# Shaping a nanobody against a DUF4258 protein

The target is a bacterial DUF4258 domain-containing protein.

Target sequence: MKIKFSFHAIERIKERGIEKSIIFDAIASPDKMETSSVKSDRFLFKKIYFNLQHKRDHLLIIVCEKEEDVLKVITIIDTSKISKHF

Starting nanobody, numbered sequentially along the chain: QVQLVESGGGVVQPGRSLRLSCAASGSTDNIIIMGWYRQAPGKQRELVASIKLVTGSTNYADSVKGRFTISRDNSKNTMYLQMNSLKPEDTAVYYCYALAYPETADGVYKRVDYWGQGTQVTVSS

Predicted structure:
């Protein structure tokens, strides 16, 4: 499976200072994976990780759309509000 | 491309220790996980230990917890497996492993698994 980032996702990653390696880890071994009830080819990969900058656990949510053999990362969400969004 | 070369295997008595090394070369910037697998004769290859390179998070097989320690040189070129209190059931070929997501074409990333050649560990009296 191939991974591609939208321009918006690249800008969000850059803004948040998130290493692409953490995103790849979240896709490869997510803590939770969800599909959209509204849009069937949209996927959310959820991964709890330790954020070194804030020195606490964060939830990383990778919003993707699957197009044949390509997983397109549409955007990312990085939040300390784990129980609210997990 | 990534090349992985293991060293440090050998024959030891039960209760003794060995330290395995894995030197990584090539395009190592895209590696996200490194680890050790082992395969005993007639058995499937199994995970022994792994380490995530960004976080330092480790994972161990239950059979080696408390006895084996995975670690990494801060230079990111060499990974180690310290194997203490070795048992005959640890006898196997040990393989260095790396998971990477190299960029293959304009903004496209693809998972690649890299394997070393293996190093024999024999625990026998």
């Amino acid at each position: 499976m191939k991974i591609k980032f939208s321009f918006h996702a690249i800008e969000r990653i850059k803004e948040r200072g998130i290493e692409k390696s953490i995103i790849f880890d979240a896709i490869a071994s997510p803590d939770k994976m969800e599909t959209s009830s509204v849009k069937s080819d949209r996927f959310l990969f959820k991964k709890i990780y330790f954020n070194l900058q804030h020195k606490r656990d964060h939830l990383l949510i990778i919003v993707c759309e699957k197009e044949e053999d390509v997983l397109k990362v549409i955007t990312i969400i990085d939040t300390s509000k784990i129980s609210k969004h997990f | 491309q990534v090349q992985l070369v293991e060293s440090g295997g050998g024959v030891v008595q039960p209760g003794r220790s060995l330290r395995l090394s894995c030197a990584a070369s090539g395009s190592t910037d895209n590696i996200i996980i490194m680890g050790w697998y082992r395969q005993a004769p007639g058995k499937q290859r199994e995970l022994v230990a792994s380490i995530k390179l960004v976080t330092g998070s480790t994972n161990y097989a239950d059979s080696v917890k408390g006895r084996f320690t995975i670690s990494r040189d801060n230079s990111k070129n060499t990974m180690y497996l310290q194997m203490n209190s070795l048992k005959p059931e640890d006898t196997a070929v040990y393989y260095c492993y790396a998971l990477a997501y190299p960029e293959t074409a304009d903004g496209v990333y693809k998972r690649v698994d890299y394997w070393g050649q293996g190093t024999q560990v024999t625990v026998s009296s």

Every structure and effect here is computed rather than measured, with effects reflecting how a model rates the interface.

## CDR3 and the target's first strand

Step 1. Binder Gly107 grazes target Ile3, Lys4 and Phe5, while binder Arg111 brushes target Met1. What do Gly107Asn and Arg111Pro do?

Prediction: The effect is positive, and both mutations enter the working design. Asn107 forms a backbone-to-backbone hydrogen bond with target Phe5 and rests against Ile10, while Pro111 only skims Met1. Binder Asn30 and Val54 gain contacts with target Phe24 and Asp25, respectively. Binder Lys52 loses its salt bridge to Asp25 but escapes the like charge of target Lys47. Losing glycine and gaining proline may both steady the loop.

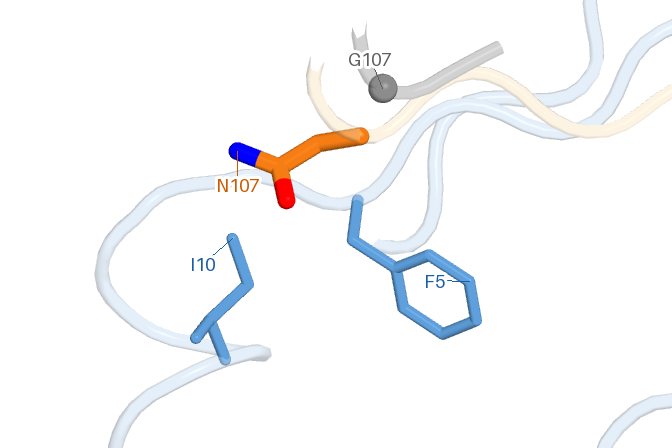
Gly107Asn beside target Phe5 and Ile10, with the old residue gray, the new one orange and target residues blue. Dashes in these pictures mark polar contacts in a single prediction; a bond that most other predictions lack is treated as absent in the text.

Step 2. Binder Tyr109 pairs its backbone with target Ile3 and lies against Phe5, Lys20 and Phe24. What if Tyr109Ser accompanies Asn107Tyr, beside target Phe5 and Ile10?

Prediction: The calculation strongly disfavors the pair and finds no reliable binding arrangement. Serine is probably too small to replace the ring's packing.

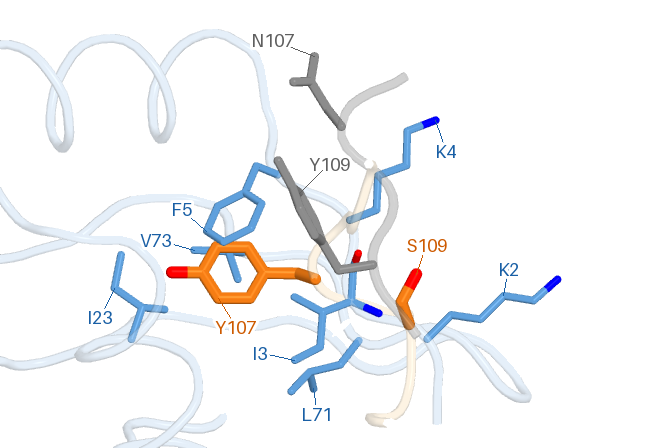
Asn107Tyr and Tyr109Ser overlaid on the earlier pose, near target Ile3 and Phe5.

Step 3. Binder Val54 touches target Ser21, Ile22 and Asp25. How does Val54Tyr fare with Asn107Lys and Tyr109Phe at the two strand-pairing positions?

Prediction: By the model, this variant is far less likely to bind, and its placement is uncertain. Keeping a ring at 109 is not enough here; crowding at 54, the added charge or the missing hydroxyl could be responsible.

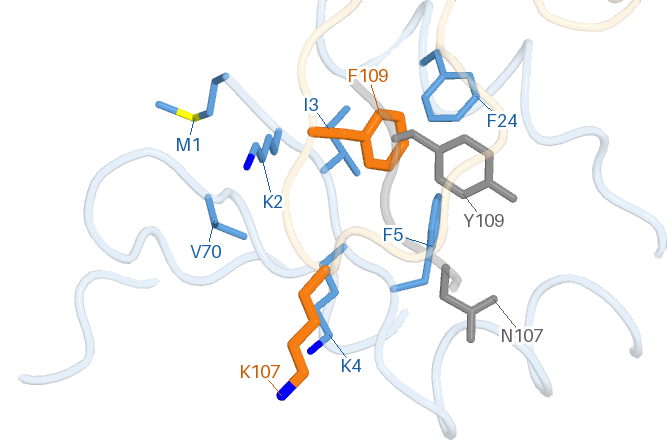
Tyr109Phe and Asn107Lys overlaid on the earlier pose, near target Ile3, Phe5 and Phe24.

Step 4. What about Asn107Ser and Tyr109Glu, again replacing the backbone partners of target Phe5 and Ile3?

Prediction: The effect is strongly negative, with no dependable pose. Glutamate may be a poor match for the two target phenylalanines, despite nearby Lys20.

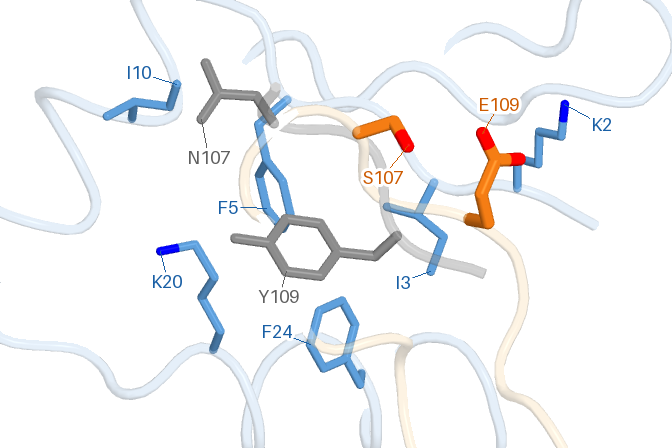
Tyr109Glu and Asn107Ser overlaid on the earlier pose, near target Phe5, Lys20 and Phe24.

Step 5. Binder Val108 leans on target Lys2 and Lys4. What follows from Val108Phe plus Tyr109Lys, which replaces the ring beside target Phe5 and Phe24?

Prediction: The pair is highly deleterious, and the model cannot settle on a complex. Putting a charge against that largely nonpolar patch is a plausible cause, as is extra bulk at 108.

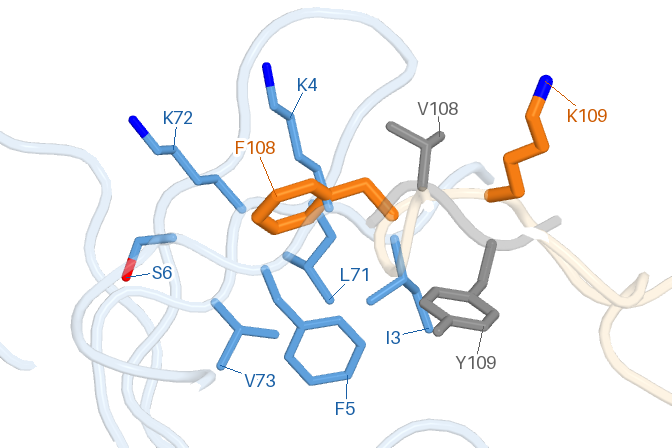
Val108Phe and Tyr109Lys overlaid on the earlier pose, near target Ile3, Lys4 and Phe5.

Step 6. How do Asn107Asp and Val108Pro affect the stretch touching target Lys2, Lys4, Phe5 and Ile10?

Prediction: Modelled binding becomes much less likely, and no clear arrangement emerges even with Tyr109 intact. Proline may distort the backbone between the two strand-pairing residues, though aspartate could contribute.

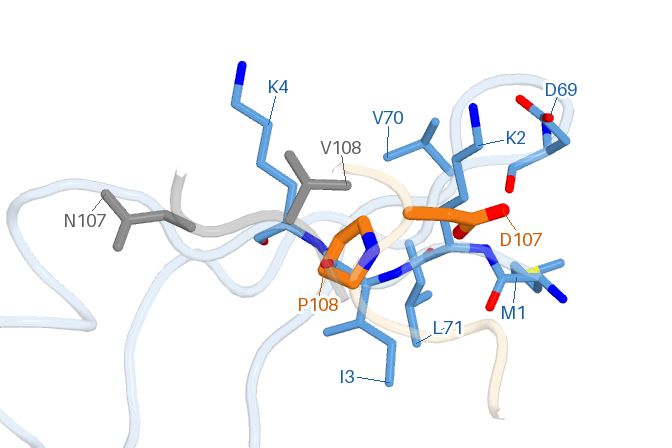
Val108Pro and Asn107Asp overlaid on the earlier pose, near target Lys2, Ile3 and Lys4.

## The flanks of CDR3

Step 7. Neither binder Thr104 nor Val112 has a steady target contact. What happens with Thr104Ile and Val112Thr?

Prediction: The calculation favors the pair, which joins the working design. Ile104 now reaches target Lys2, while Thr112 still has no lasting contact. Isoleucine may suit the hydrocarbon stem of that lysine, although the two mutations are not tested separately.

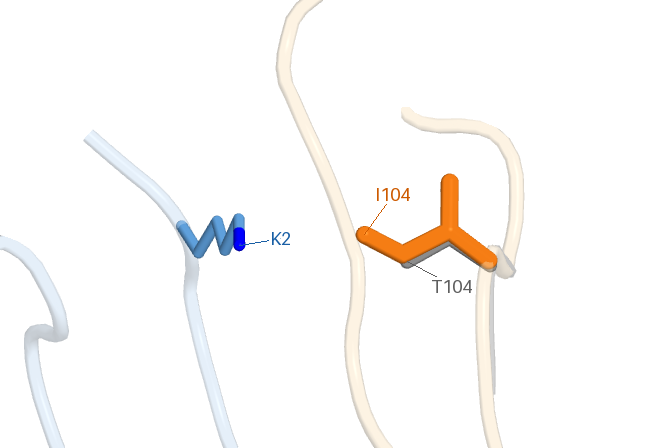
Thr104Ile beside target Lys2.

## Between the target's helix and strand

Step 8. Binder Ile32 touches target Ser21 and Phe24, binder Tyr101 spans target Ile3 and Phe24, and binder Pro102 has no steady partner. What comes of Ile32Asn, Tyr101Val and Pro102Ile?

Prediction: The effect is large and negative. Asn32 only brushes its neighbors, Val101 keeps Phe24 but loses Ile3, and Ile102 stays unengaged. Binder Lys52 regains its salt bridge, while Asn30, Val54 and Lys110 lose contacts. Valine seems too short to span strand and helix.

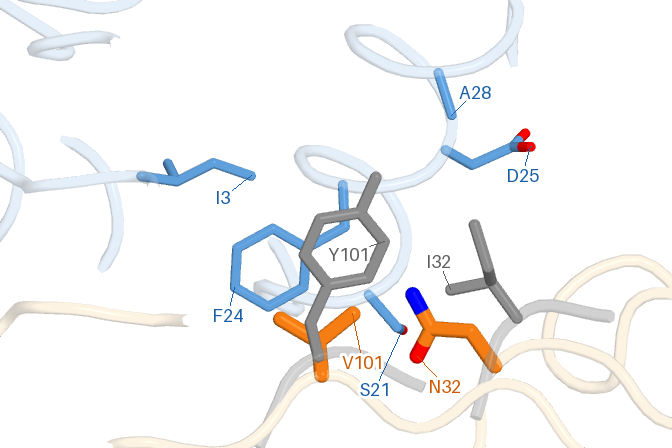
Ile32Asn and Tyr101Val near target Ile3, Ser21 and Phe24.

Step 9. Binder Lys52 hydrogen-bonds to target Ser29 in the working design. What if Lys52Asn joins Ile32Asn, beside target Ser21 and Phe24?

Prediction: This combination is strongly disfavored. The model gives no trustworthy pose, so contacts cannot explain why.

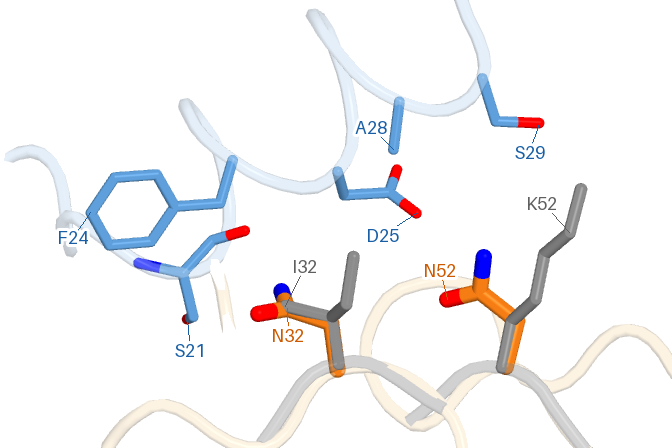
Ile32Asn and Lys52Asn overlaid on the earlier pose, near target Ser21, Asp25 and Ser29.

Step 10. Binder Pro111 now rests on target Met1. How does Pro111Leu fare with Tyr109Ile, at the position touching target Ile3, Phe5, Lys20 and Phe24?

Prediction: The pair is severely deleterious and leaves the docking unresolved. A branched side chain may not substitute for a flat ring, and losing proline may loosen the loop.

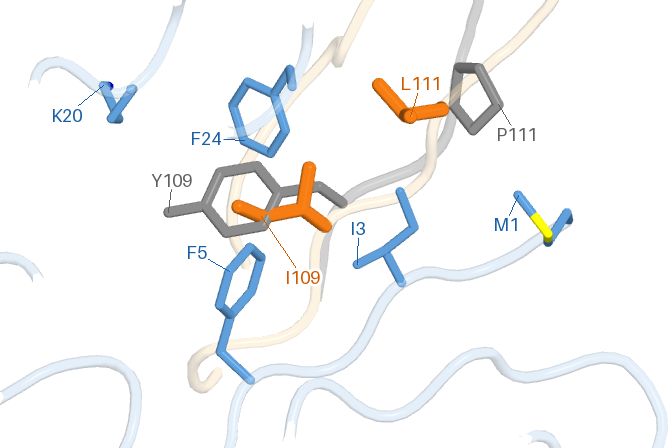
Tyr109Ile and Pro111Leu near target Met1, Phe5 and Phe24.

Step 11. What results from Tyr101Val, at the contact with target Ile3 and Phe24, plus Val108Ile, against target Lys2 and Lys4?

Prediction: The model makes binding far less likely. Ile108 keeps both lysine contacts, but Val101 again loses Ile3. Binder Asn30 and Val54 lose helix contacts, although Lys52 recovers its salt bridge and Pro111 reaches target Ile3. The resemblance to step 8 suggests that shrinking Tyr101 is costly.

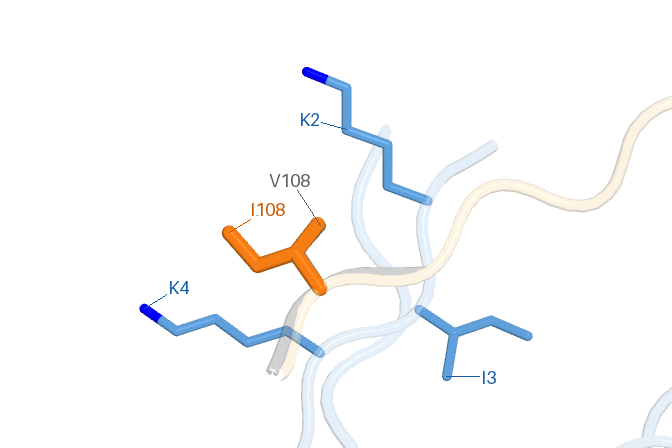
Val108Ile beside target Lys2, Ile3 and Lys4.

Step 12. Binder Val54 sits on target Ser21, Ile22 and Asp25, while binder Asn107 and Val108 line the target strand. What do Val54Phe, Asn107Val and Val108Thr do?

Prediction: Their effect is strongly negative, with no convincing complex. As in step 3, a ring at 54 might crowd the helix, but the CDR3 mutations cloud that reading.

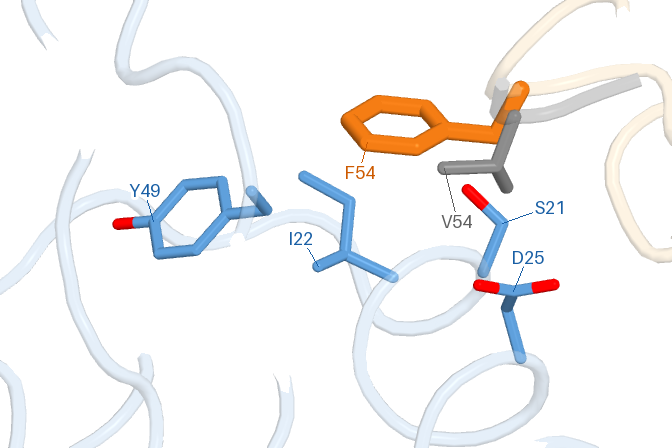
Val54Phe overlaid on the earlier pose, near target Ser21, Ile22 and Asp25.

## CDR1, CDR2 and the contact with target Met1

Step 13. What if Val54Thr adds a hydroxyl at that same helix contact, while Pro111Leu replaces the residue on target Met1?

Prediction: The calculation heavily disfavors the pair. Thr54 keeps its neighbors and hydrogen-bonds to target Asp25, binder Lys52 forms a salt bridge there, and binder Tyr109 hydrogen-bonds to target Lys20. However, Leu111 hardly reaches Met1, and binder Lys110 loses target Lys2. A looser CDR3 may outweigh the added polar contacts.

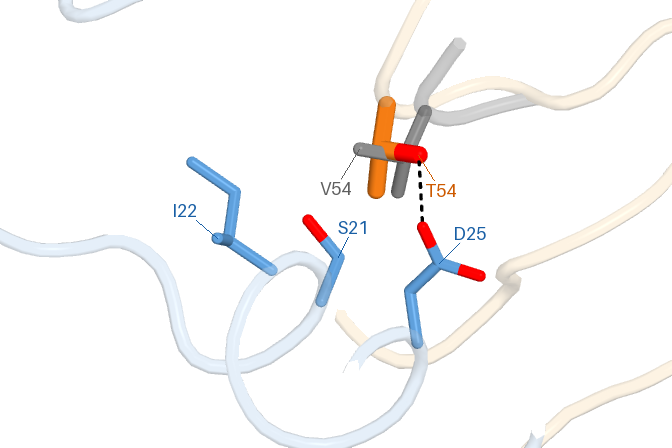
Val54Thr beside target Ser21, Ile22 and Asp25.

Step 14. Binder Asp29 just grazes target Ser21. How does Asp29Gln do alongside Pro111Phe at the target Met1 contact?

Prediction: The variant is much less likely to bind, by the model, which cannot place it reliably. Loss of proline's rigidity is again a suspect, though never isolated.

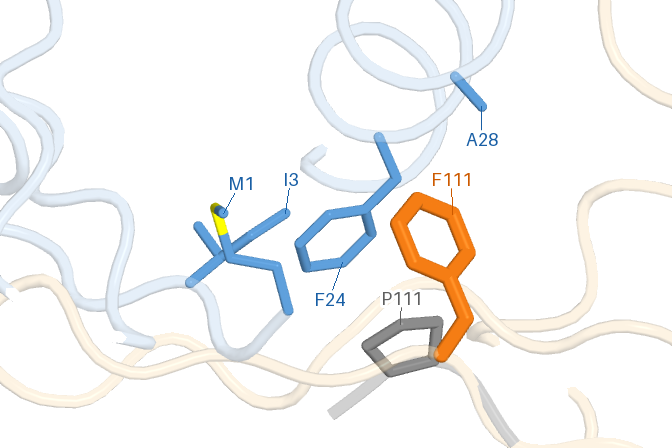
Pro111Phe overlaid on the earlier pose, near target Met1, Ile3 and Phe24.

Step 15. Binder Asn30 touches target Phe24, and binder Asn107 meets target Phe5 and Ile10. What about Asn30Trp with Asn107Tyr?

Prediction: The effect is negative. Trp30 keeps Phe24 and adds target Lys20, while Tyr107 preserves the backbone bond and Ile10 packing. These contacts do not explain the decline.

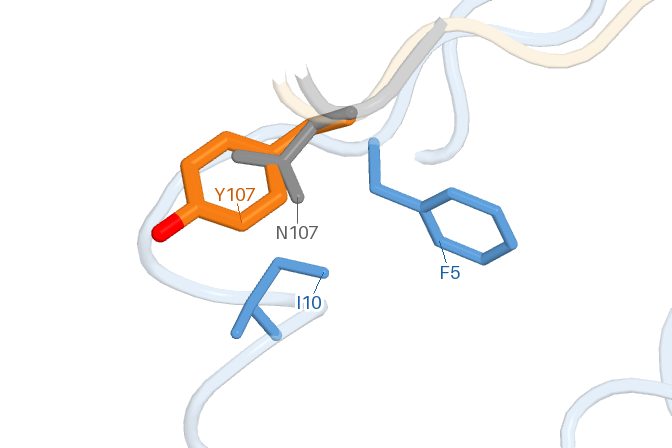
Asn107Tyr beside target Phe5 and Ile10.

Step 16. Binder Ile32 lies against target Ser21 and Phe24, binder Lys52 bonds to target Ser29, and binder Pro102 lacks a steady contact. What happens with Ile32Asn, Lys52Asn and Pro102Ile together?

Prediction: The trio is beneficial and enters the working design. Asn32 nestles against target Ser21 and hydrogen-bonds to its backbone, and Asn52 hydrogen-bonds to target Asp25. Binder Val108 loses target Lys2. Only Pro102Ile separates this variant from step 9, so it makes the difference in this background. Since Ile102 has no steady target contact, it probably acts through loop shape.

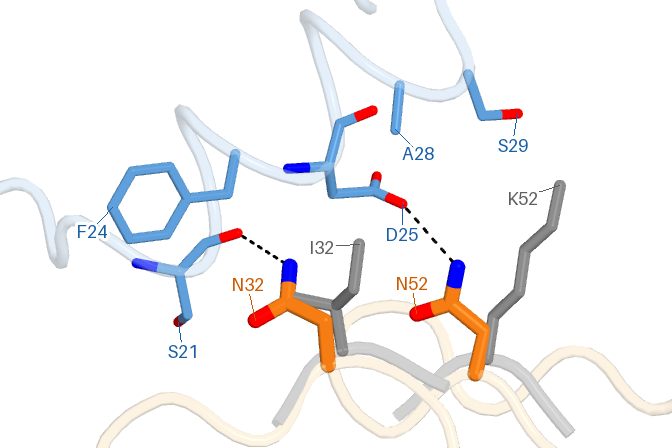
Ile32Asn and Lys52Asn near target Ser21, Phe24, Asp25 and Ser29.

## The whole interface

The best design comes from step 16 and carries Ile32Asn, Lys52Asn, Pro102Ile, Thr104Ile, Gly107Asn, Arg111Pro and Val112Thr. The calculation strongly favors it over the start and models its interface with confidence.

Final sequence: QVQLVESGGGVVQPGRSLRLSCAASGSTDNINIMGWYRQAPGKQRELVASINLVTGSTNYADSVKGRFTISRDNSKNTMYLQMNSLKPEDTAVYYCYALAYIEIADNVYKPTDYWGQGTQVTVSS

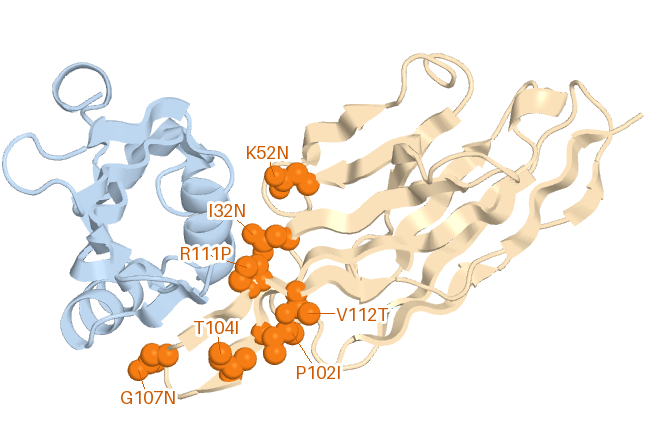
The final complex, with the target pale blue, the binder pale orange and side chains that differ from the start as orange spheres.

The predictions favor a CDR3 that pairs with the target's first strand, through the backbones of binder Asn107 and Tyr109. They favor tyrosines at binder 101 and 109 against target Phe24, aliphatic Ile104 and Val108 against the strand's lysines, and proline at 111. Binder Lys110 adds packing against target Lys2.

Along the target helix, the preferred binder residues are compact: valine at 54 and asparagines at 30, 32 and 52. The last two supply hydrogen bonds, but are favored only in combination with Ile102.

The calculations advise against combinations that replace Tyr109 or Pro111, shrink Tyr101, put an aromatic ring at 54, or alter Asn107 or Val108. Because mutations always come in groups, these individual preferences remain inferences. Extra contacts alone do not guarantee a better prediction.